# Nanobody substitutions against a Bacteroidota exo-alpha-sialidase

Target, exo-alpha-sialidase from Bacteroidota: MPIMINRGKEMLRISPKDSKKIEYSTNQGRTWIVRYSGSSNTGAFSDLMDAGKEILGTTDKGLYYSTNDGRTWICRKRG

Starting nanobody, numbered sequentially: EVQLVESGGGLVQAGGSLRLSCVASGISATLDNMAWYRQPPGNERDWVATIIGDLTFFADSVKGRFTVSRDNAKNTLYLQMNSLEPEDTATYYCWDLFRKIWGQGTLVTVSS

In silico complex, binder last:
């Protein structure tokens, strides 16, 4: 399962330290900065799907999406 | 238990089309929340498409060329692949997003 996506100007990943978090890198994965700290509502991510205008994320709570590069996540379908 | 079986793969010339099928069987089998992935030879599995209810989502590399549909009467998910390119060569898998069940895969080879 992809846990990292490359969006050209930056990469996004599910944090290996805490799967509730989304991190980004602007230097091809050399360093990573937390972009989304997680919440109980979104849960723990297991997959990221880059659909262009939005990113889909599968979590233990369902399917979520972000339209702002992983900064905020909205529930599309509770799982 | 739920099982997923893909079919419809084969050898096709660049510019051609194929339709893949994913048949679900087992207790409480539904195709409401499904995705297609592909694994090119020697590479990791890549996301291709997701269908949630009536909504569909596609990776940029396949937008405009691939479509997804389902036939609930046949418990079958379809991936229609048009304008195929050699880079589409891969084993294609269907995936149940919430049950976390993979199919066994069907090989698609696109020759130039």
């Amino acid at each position: 399962m992809p846990i990292m996506i490359n969006r050209g100007k930056e990469m996004l990943r599910i944090s290996p330290k805490d799967s509730k978090k989304i991190e980004y890198s602007t230097n091809q994965g050399r360093t990573w900065i937390v972009r989304y700290s997680g919440s109980s509502n979104t849960g723990a991510f297991s997959d990221l799907m880059d659909a262009g205008k939005e990113i889909l994320g599968t979590t233990d709570k369902g399917l979520y999406y972000s339209t702002n590069d992983g900064r905020t996540w909205i529930c599309r379908k509770r799982g | 238990e739920v099982q997923l079986v893909e079919s419809g793969g084969g050898l096709v010339q660049a510019g051609g089309s194929l339709r893949l099928s994913c048949v679900a069987s087992g207790i409480s089998a539904t195709l409401d929340n499904m995705a297609w992935y592909r694994q090119p030879p020697g590479n990791e599995r890549d996301w291709v498409a997701t269908i949630i209810g009536d909504l569909t989502f596609f990776a940029d590399s396949v937008k405009g060329r691939f479509t997804v549909s389902r036939d609930n009467a046949k418990n079958t998910l379809y991936l229609q692949m048009n304008s195929l390119e050699p880079e589409d060569t891969a084993t294609y898998y269907c995936w149940d997003l919430f049950r976390k069940i993979w199919g066994q895969g069907t090989l698609v080879t696109v020759s130039s």

All structures and binding changes here are computed predictions, not measurements.

## L97V

Q: The starting design is our template, the best so far. Its CDR3 residue L97 grazes target M49 and T58. What do you predict L97V does to engagement?

A: Probably much weaker engagement, with no reliable pose. Such light contacts don't explain the loss; perhaps leucine helps shape the loop.

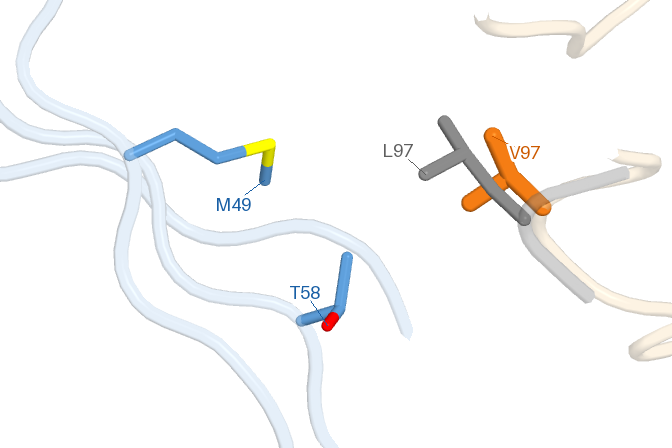
L97V near target M49 and T58, with the old side chain gray, the new one orange and target residues blue. In every panel, a dashed line is a polar contact in that particular model; only those that persist from model to model count as bonds in the text.

## F57N/F98T

Q: In CDR2, F57 rests against target E54, L56 and R76. In CDR3, F98 lies on target G62, L63, K77 and G79. Should we worry about F57N/F98T?

A: Yes, binding is predicted to worsen sharply, and no convincing complex forms. Small polar side chains probably cannot cover the surface the rings did, though either substitution could be responsible.

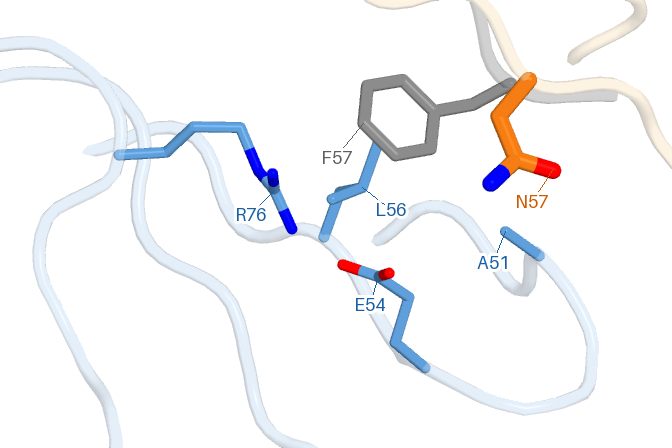
F57N laid onto the template's pose, with target A51, E54, L56 and R76.

## I52V/F57Y

Q: CDR2's I52 touches target L63 and K77, while F57 meets target E54, L56 and R76. Does I52V/F57Y improve binding, or is it a liability?

A: It improves predicted binding and becomes the template. V52 keeps the same partners, while Y57 sits against target A51 and L56 and hydrogen-bonds to R76. Tyrosine plausibly suits this mixed patch, offering a ring to the leucine and a hydroxyl to the arginine, but neither substitution is tested alone.

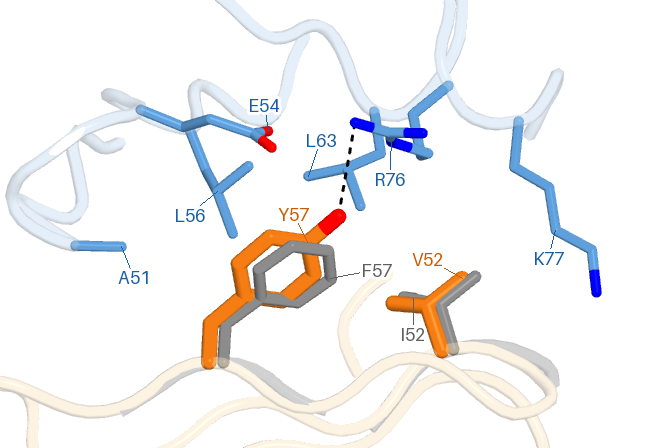
I52V/F57Y with target A51, E54, L56, L63, R76 and K77.

## K100L

Q: K100 in CDR3 hydrogen-bonds to target S46. Does K100L tighten or loosen the modelled complex?

A: It loosens the modelled complex greatly, leaving no dependable pose. Leucine's side chain has neither a charge nor a hydrogen-bond donor, so it probably forfeits a useful polar anchor.

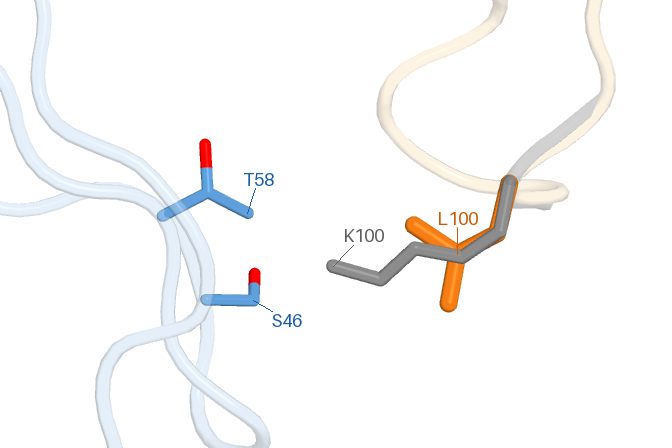
K100L laid onto the template's pose, with target S46 and T58.

## N33V/F98H

Q: In the template, CDR1's N33 hydrogen-bonds to target K77, and F98 covers target G62, L63 and K77 through G79. How does N33V/F98H compare in affinity?

A: Its predicted affinity falls far short, and its placement is uncertain. Valine's side chain cannot hydrogen-bond, and histidine is smaller and more polar than phenylalanine. Both changes affect partners of target K77, and either might do the damage.

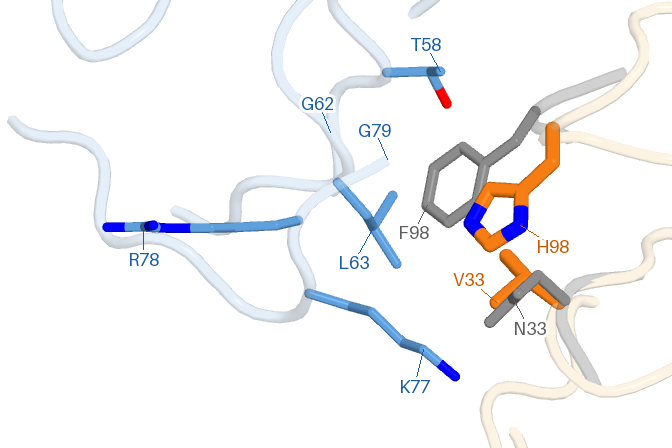
N33V/F98H laid onto the template's pose, with target T58, G62, L63 and K77 through G79.

## F58L/F98Y

Q: CDR2's F58 only brushes target D50 and A51, whereas F98 lies across target G62, L63 and K77 through G79. What would you expect from F58L/F98Y?

A: Probably much weaker engagement; no credible pose emerges. There may be no room for a hydroxyl at 98, or the ring at 58 may support the nanobody's own structure.

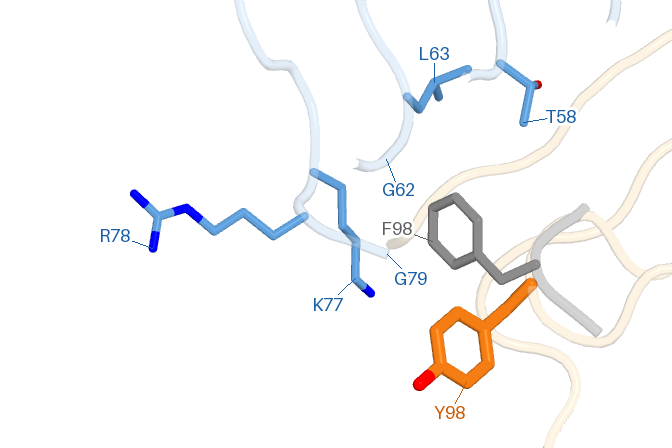
F98Y laid onto the template's pose, with target T58, G62, L63 and K77 through G79.

## V52L/K100D

Q: V52 contacts target L63 and K77, and K100 bonds to target S46. Is V52L/K100D cause for concern?

A: Yes, predicted binding is far worse, with no settled pose. Aspartate shortens the side chain and reverses its charge, which could suffice given K100L. Leucine also branches differently from valine and isoleucine, but its effect is not isolated.

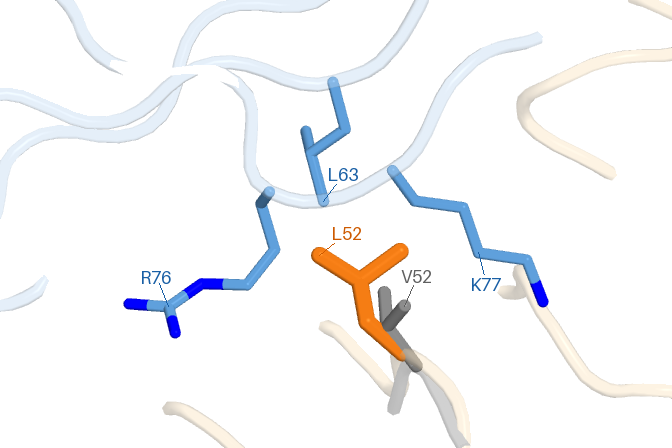
V52L laid onto the template's pose, with target L63, R76 and K77.

## Y57R/K100R

Q: Y57 leans on target A51 and L56 and bonds to R76, while K100 bonds to target S46. Is Y57R/K100R an asset or a liability?

A: It is a serious predicted liability, and the model finds no trustworthy arrangement. R57 would bring positive charge close to target R76. K100R preserves charge, but this pairing cannot show whether it is tolerated.

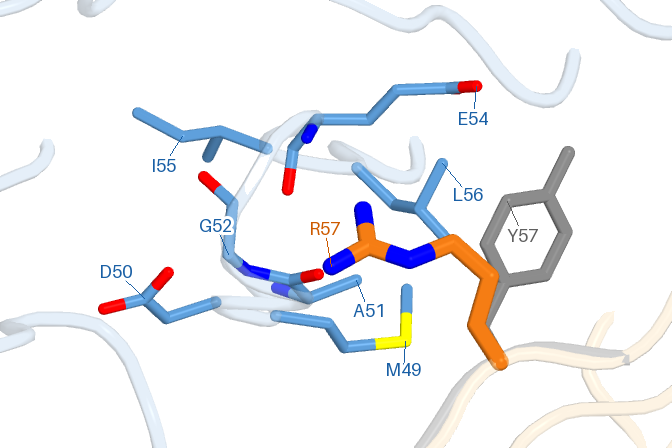
Y57R laid onto the template's pose, with target M49 through G52 and E54 through L56.

## A59K

Q: A59 in CDR2 makes only glancing contact with target D50. In the model, does A59K tighten or loosen the complex?

A: It tightens the modelled complex, so the template is now I52V/F57Y/A59K. K59 still only skims target D50, so direct contacts don't explain the gain. Longer-range attraction between lysine and aspartate is a reasonable guess.

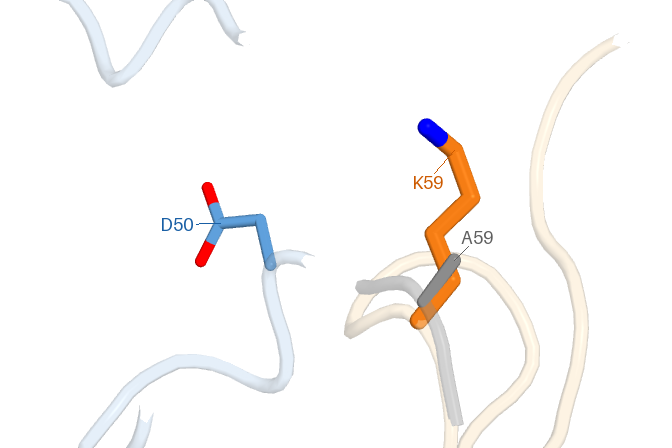
A59K beside target D50.

## W95N/F98I

Q: CDR3's W95 rests on target M1, and F98 now spans target T58, G62, L63 and K77 through G79. How does W95N/F98I compare with the template?

A: It falls far short in predicted affinity. N95 has no lasting target contact, and I98 retains only target K77 and G79. Y57 gains a hydrogen bond to target E54, but N33 loses its bond to target K77, and framework Y37 leaves target M1 and P2. Removing the rings seems to disturb neighbouring contacts too, though the blame cannot be divided.

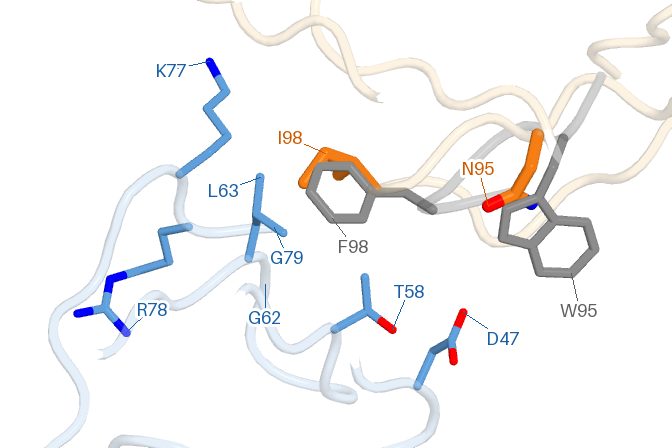
W95N/F98I with target D47, T58, G62, L63 and K77 through G79.

## Y57D

Q: Y57 lies against target A51 and L56 and hydrogen-bonds to R76. Can you predict the consequence of Y57D?

A: Probably much weaker engagement, without a reliable pose. Aspartate could in principle pair with target R76, but it is short, lacks a ring to cover L56, and may be repelled by nearby E54.

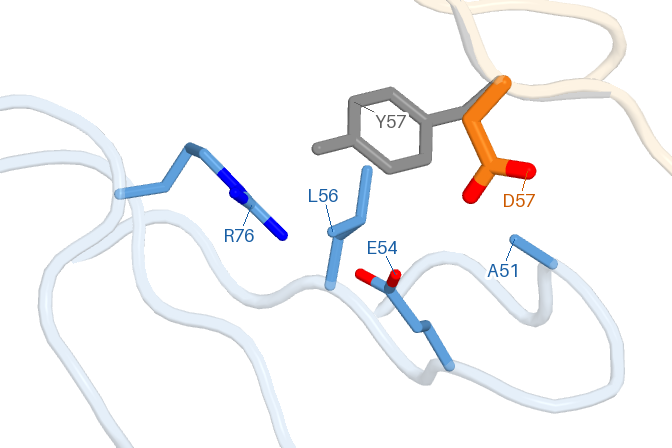
Y57D laid onto the template's pose, with target A51, E54, L56 and R76.

## Y57R

Q: Start again from Y57, with its ring on target A51 and L56 and its bond to R76. Should Y57R on its own worry us?

A: Yes, binding is predicted to deteriorate badly, and no clear pose remains. This substitution could therefore account for the Y57R/K100R result by itself. With both charges disfavored at 57, the missing aromatic ring is a likely common cause.

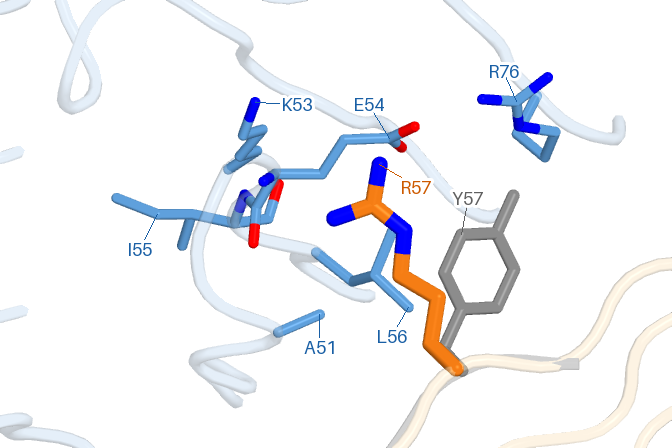
Y57R laid onto the template's pose, with target A51, K53 through L56 and R76.

## L55S

Q: L55 in CDR2 nestles against target R76. Does L55S help binding or hurt it?

A: It is a large predicted liability. S55 makes no consistent contact with the target. Arginine has a hydrocarbon stem and a flat tip that leucine can lie against, and serine is probably too short and polar to do so.

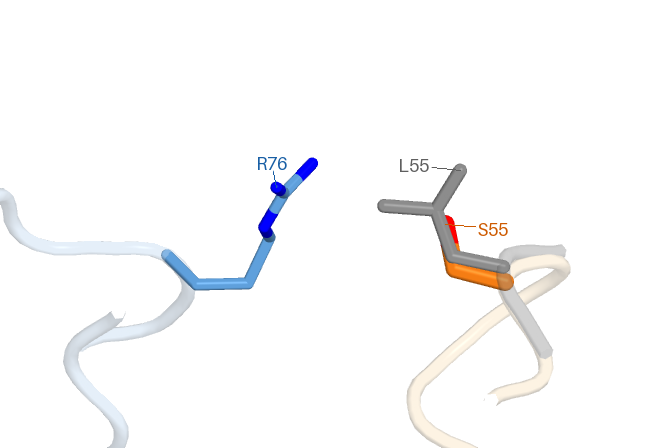
L55S beside target R76.

## L97F/F98L

Q: L97 lightly touches target M49 and T58, and F98 covers target T58, G62, L63 and K77 through G79. Does L97F/F98L tighten or loosen the modelled complex?

A: It loosens the modelled complex severely, leaving the pose unresolved. The substitutions swap two neighbours, so composition is unchanged and placement evidently matters. F97 may crowd the loop, L98 may cover too little, or both.

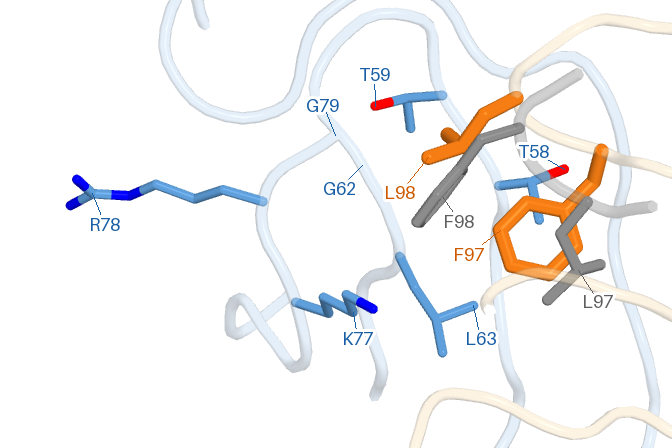
L97F/F98L laid onto the template's pose, with target T58, T59, G62, L63 and K77 through G79.

## F58Y

Q: F58 sits at the fringe of target D50 and A51. How does F58Y compare with the template in affinity?

A: It matches the template closely in the prediction and is not carried forward. Y58 makes the same faint contacts, suggesting that the hydroxyl finds neither a useful partner nor an obstacle.

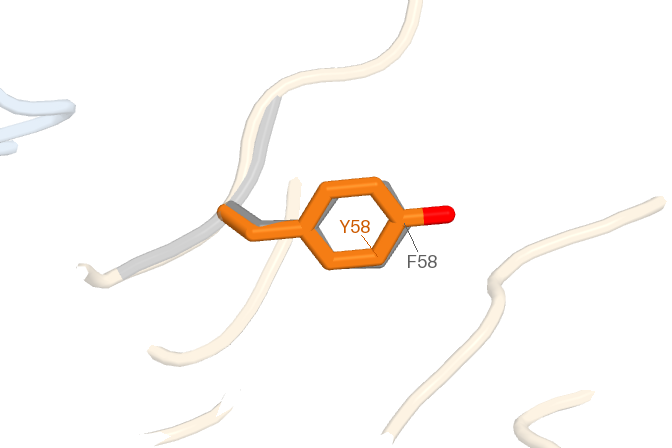
F58Y, with no target residue close enough to be drawn.

## K100H

Q: Return to K100 and its hydrogen bond to target S46. What does K100H do to engagement?

A: Probably weaker engagement, though the drop is smaller than with K100L. H100 merely grazes target S46, while Y37 loses target M1 and P2, and W95 loses target M1. Histidine is polar but shorter and mostly uncharged, so it may miss the bond and let the binder shift.

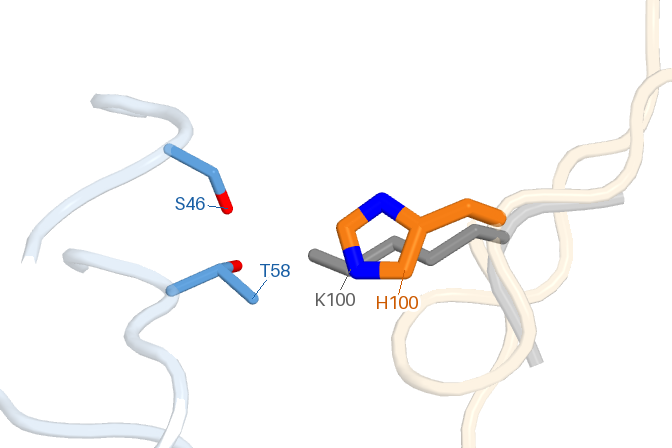
K100H with target S46 and T58.

## T50S/Y57W

Q: CDR2's T50 touches target L56, as does Y57, which also contacts target A51 and bonds to R76. Should we be uneasy about T50S/Y57W?

A: Yes, predicted binding drops steeply, and no convincing pose is found. Serine lacks threonine's methyl group, while tryptophan is bulkier than tyrosine and lacks its hydroxyl. Either could spoil the fit around target L56.

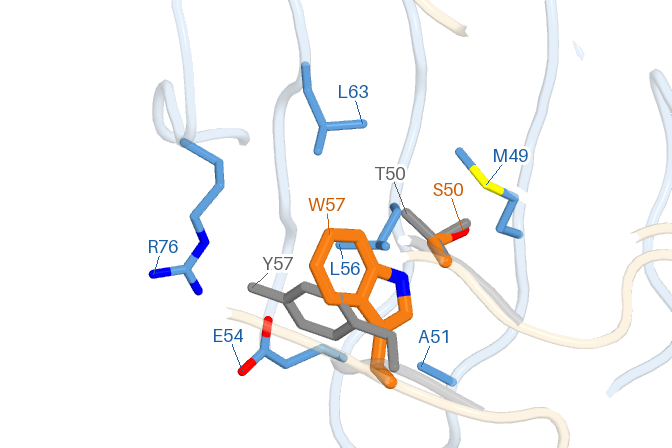
T50S/Y57W laid onto the template's pose, with target M49, A51, E54, L56, L63 and R76.

## Y57G

Q: Y57 provides packing against target A51 and L56 plus the bond to R76. Is Y57G an improvement or a liability?

A: It is a major predicted liability, with no dependable pose. Glycine removes the side chain without adding charge, supporting the inference that this position needs a ring to fill it. Extra backbone flexibility may also contribute.

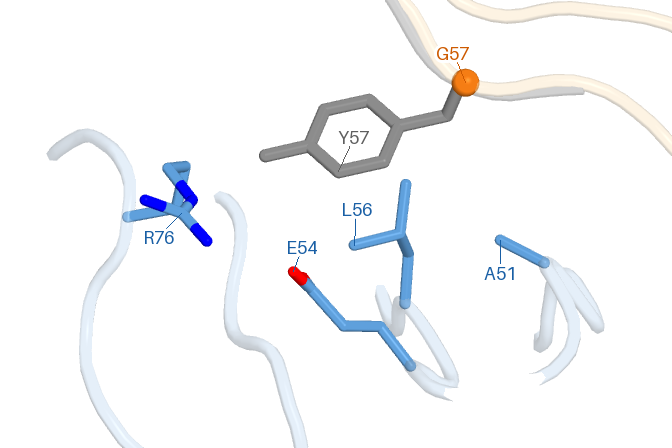
Y57G laid onto the template's pose, with target A51, E54, L56 and R76.

## What this target wants

The best design is I52V/F57Y/A59K. Its predicted binding is far better than the start's, although its modelled interface is only moderately certain.

Final nanobody: EVQLVESGGGLVQAGGSLRLSCVASGISATLDNMAWYRQPPGNERDWVATIVGDLTYFKDSVKGRFTVSRDNAKNTLYLQMNSLEPEDTATYYCWDLFRKIWGQGTLVTVSS

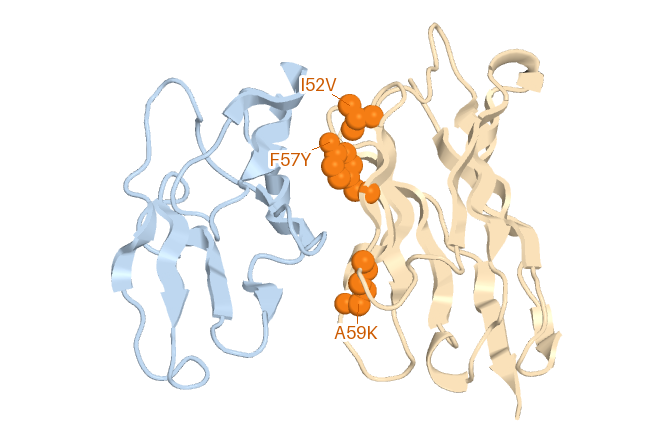
The final complex, with the target pale blue, the binder pale orange and side chains that differ from the start as orange spheres.

The predictions favor a six-membered aromatic ring at binder position 57. The best design uses tyrosine, which covers target A51 and L56 and bonds to R76. They also favor leucine at 55 against target R76, leucine at 97, lysine at 100 to reach target S46, and lysine at 59 near target D50. Position 58 accepts phenylalanine or tyrosine.

F98 spreads across the target's T58, G62, L63 and C-terminal residues. Every design replacing it fares far worse, but each carries another substitution, so the case for keeping it is indirect. The same caution applies to polar N33 at target K77, T50 at target L56, branched V52 at target L63 and K77, and aromatic W95 at target M1.

The framework contributes too, though it is never varied. Y37 and W102 meet the target's N-terminus, W47 covers target M49 through A51, and K63 bonds to the backbone of target A51.

The predictions argue against charge or glycine at 57, serine at 55, valine at 97, and leucine or histidine at 100. Even a lightly touching residue can matter, as L97V and A59K suggest.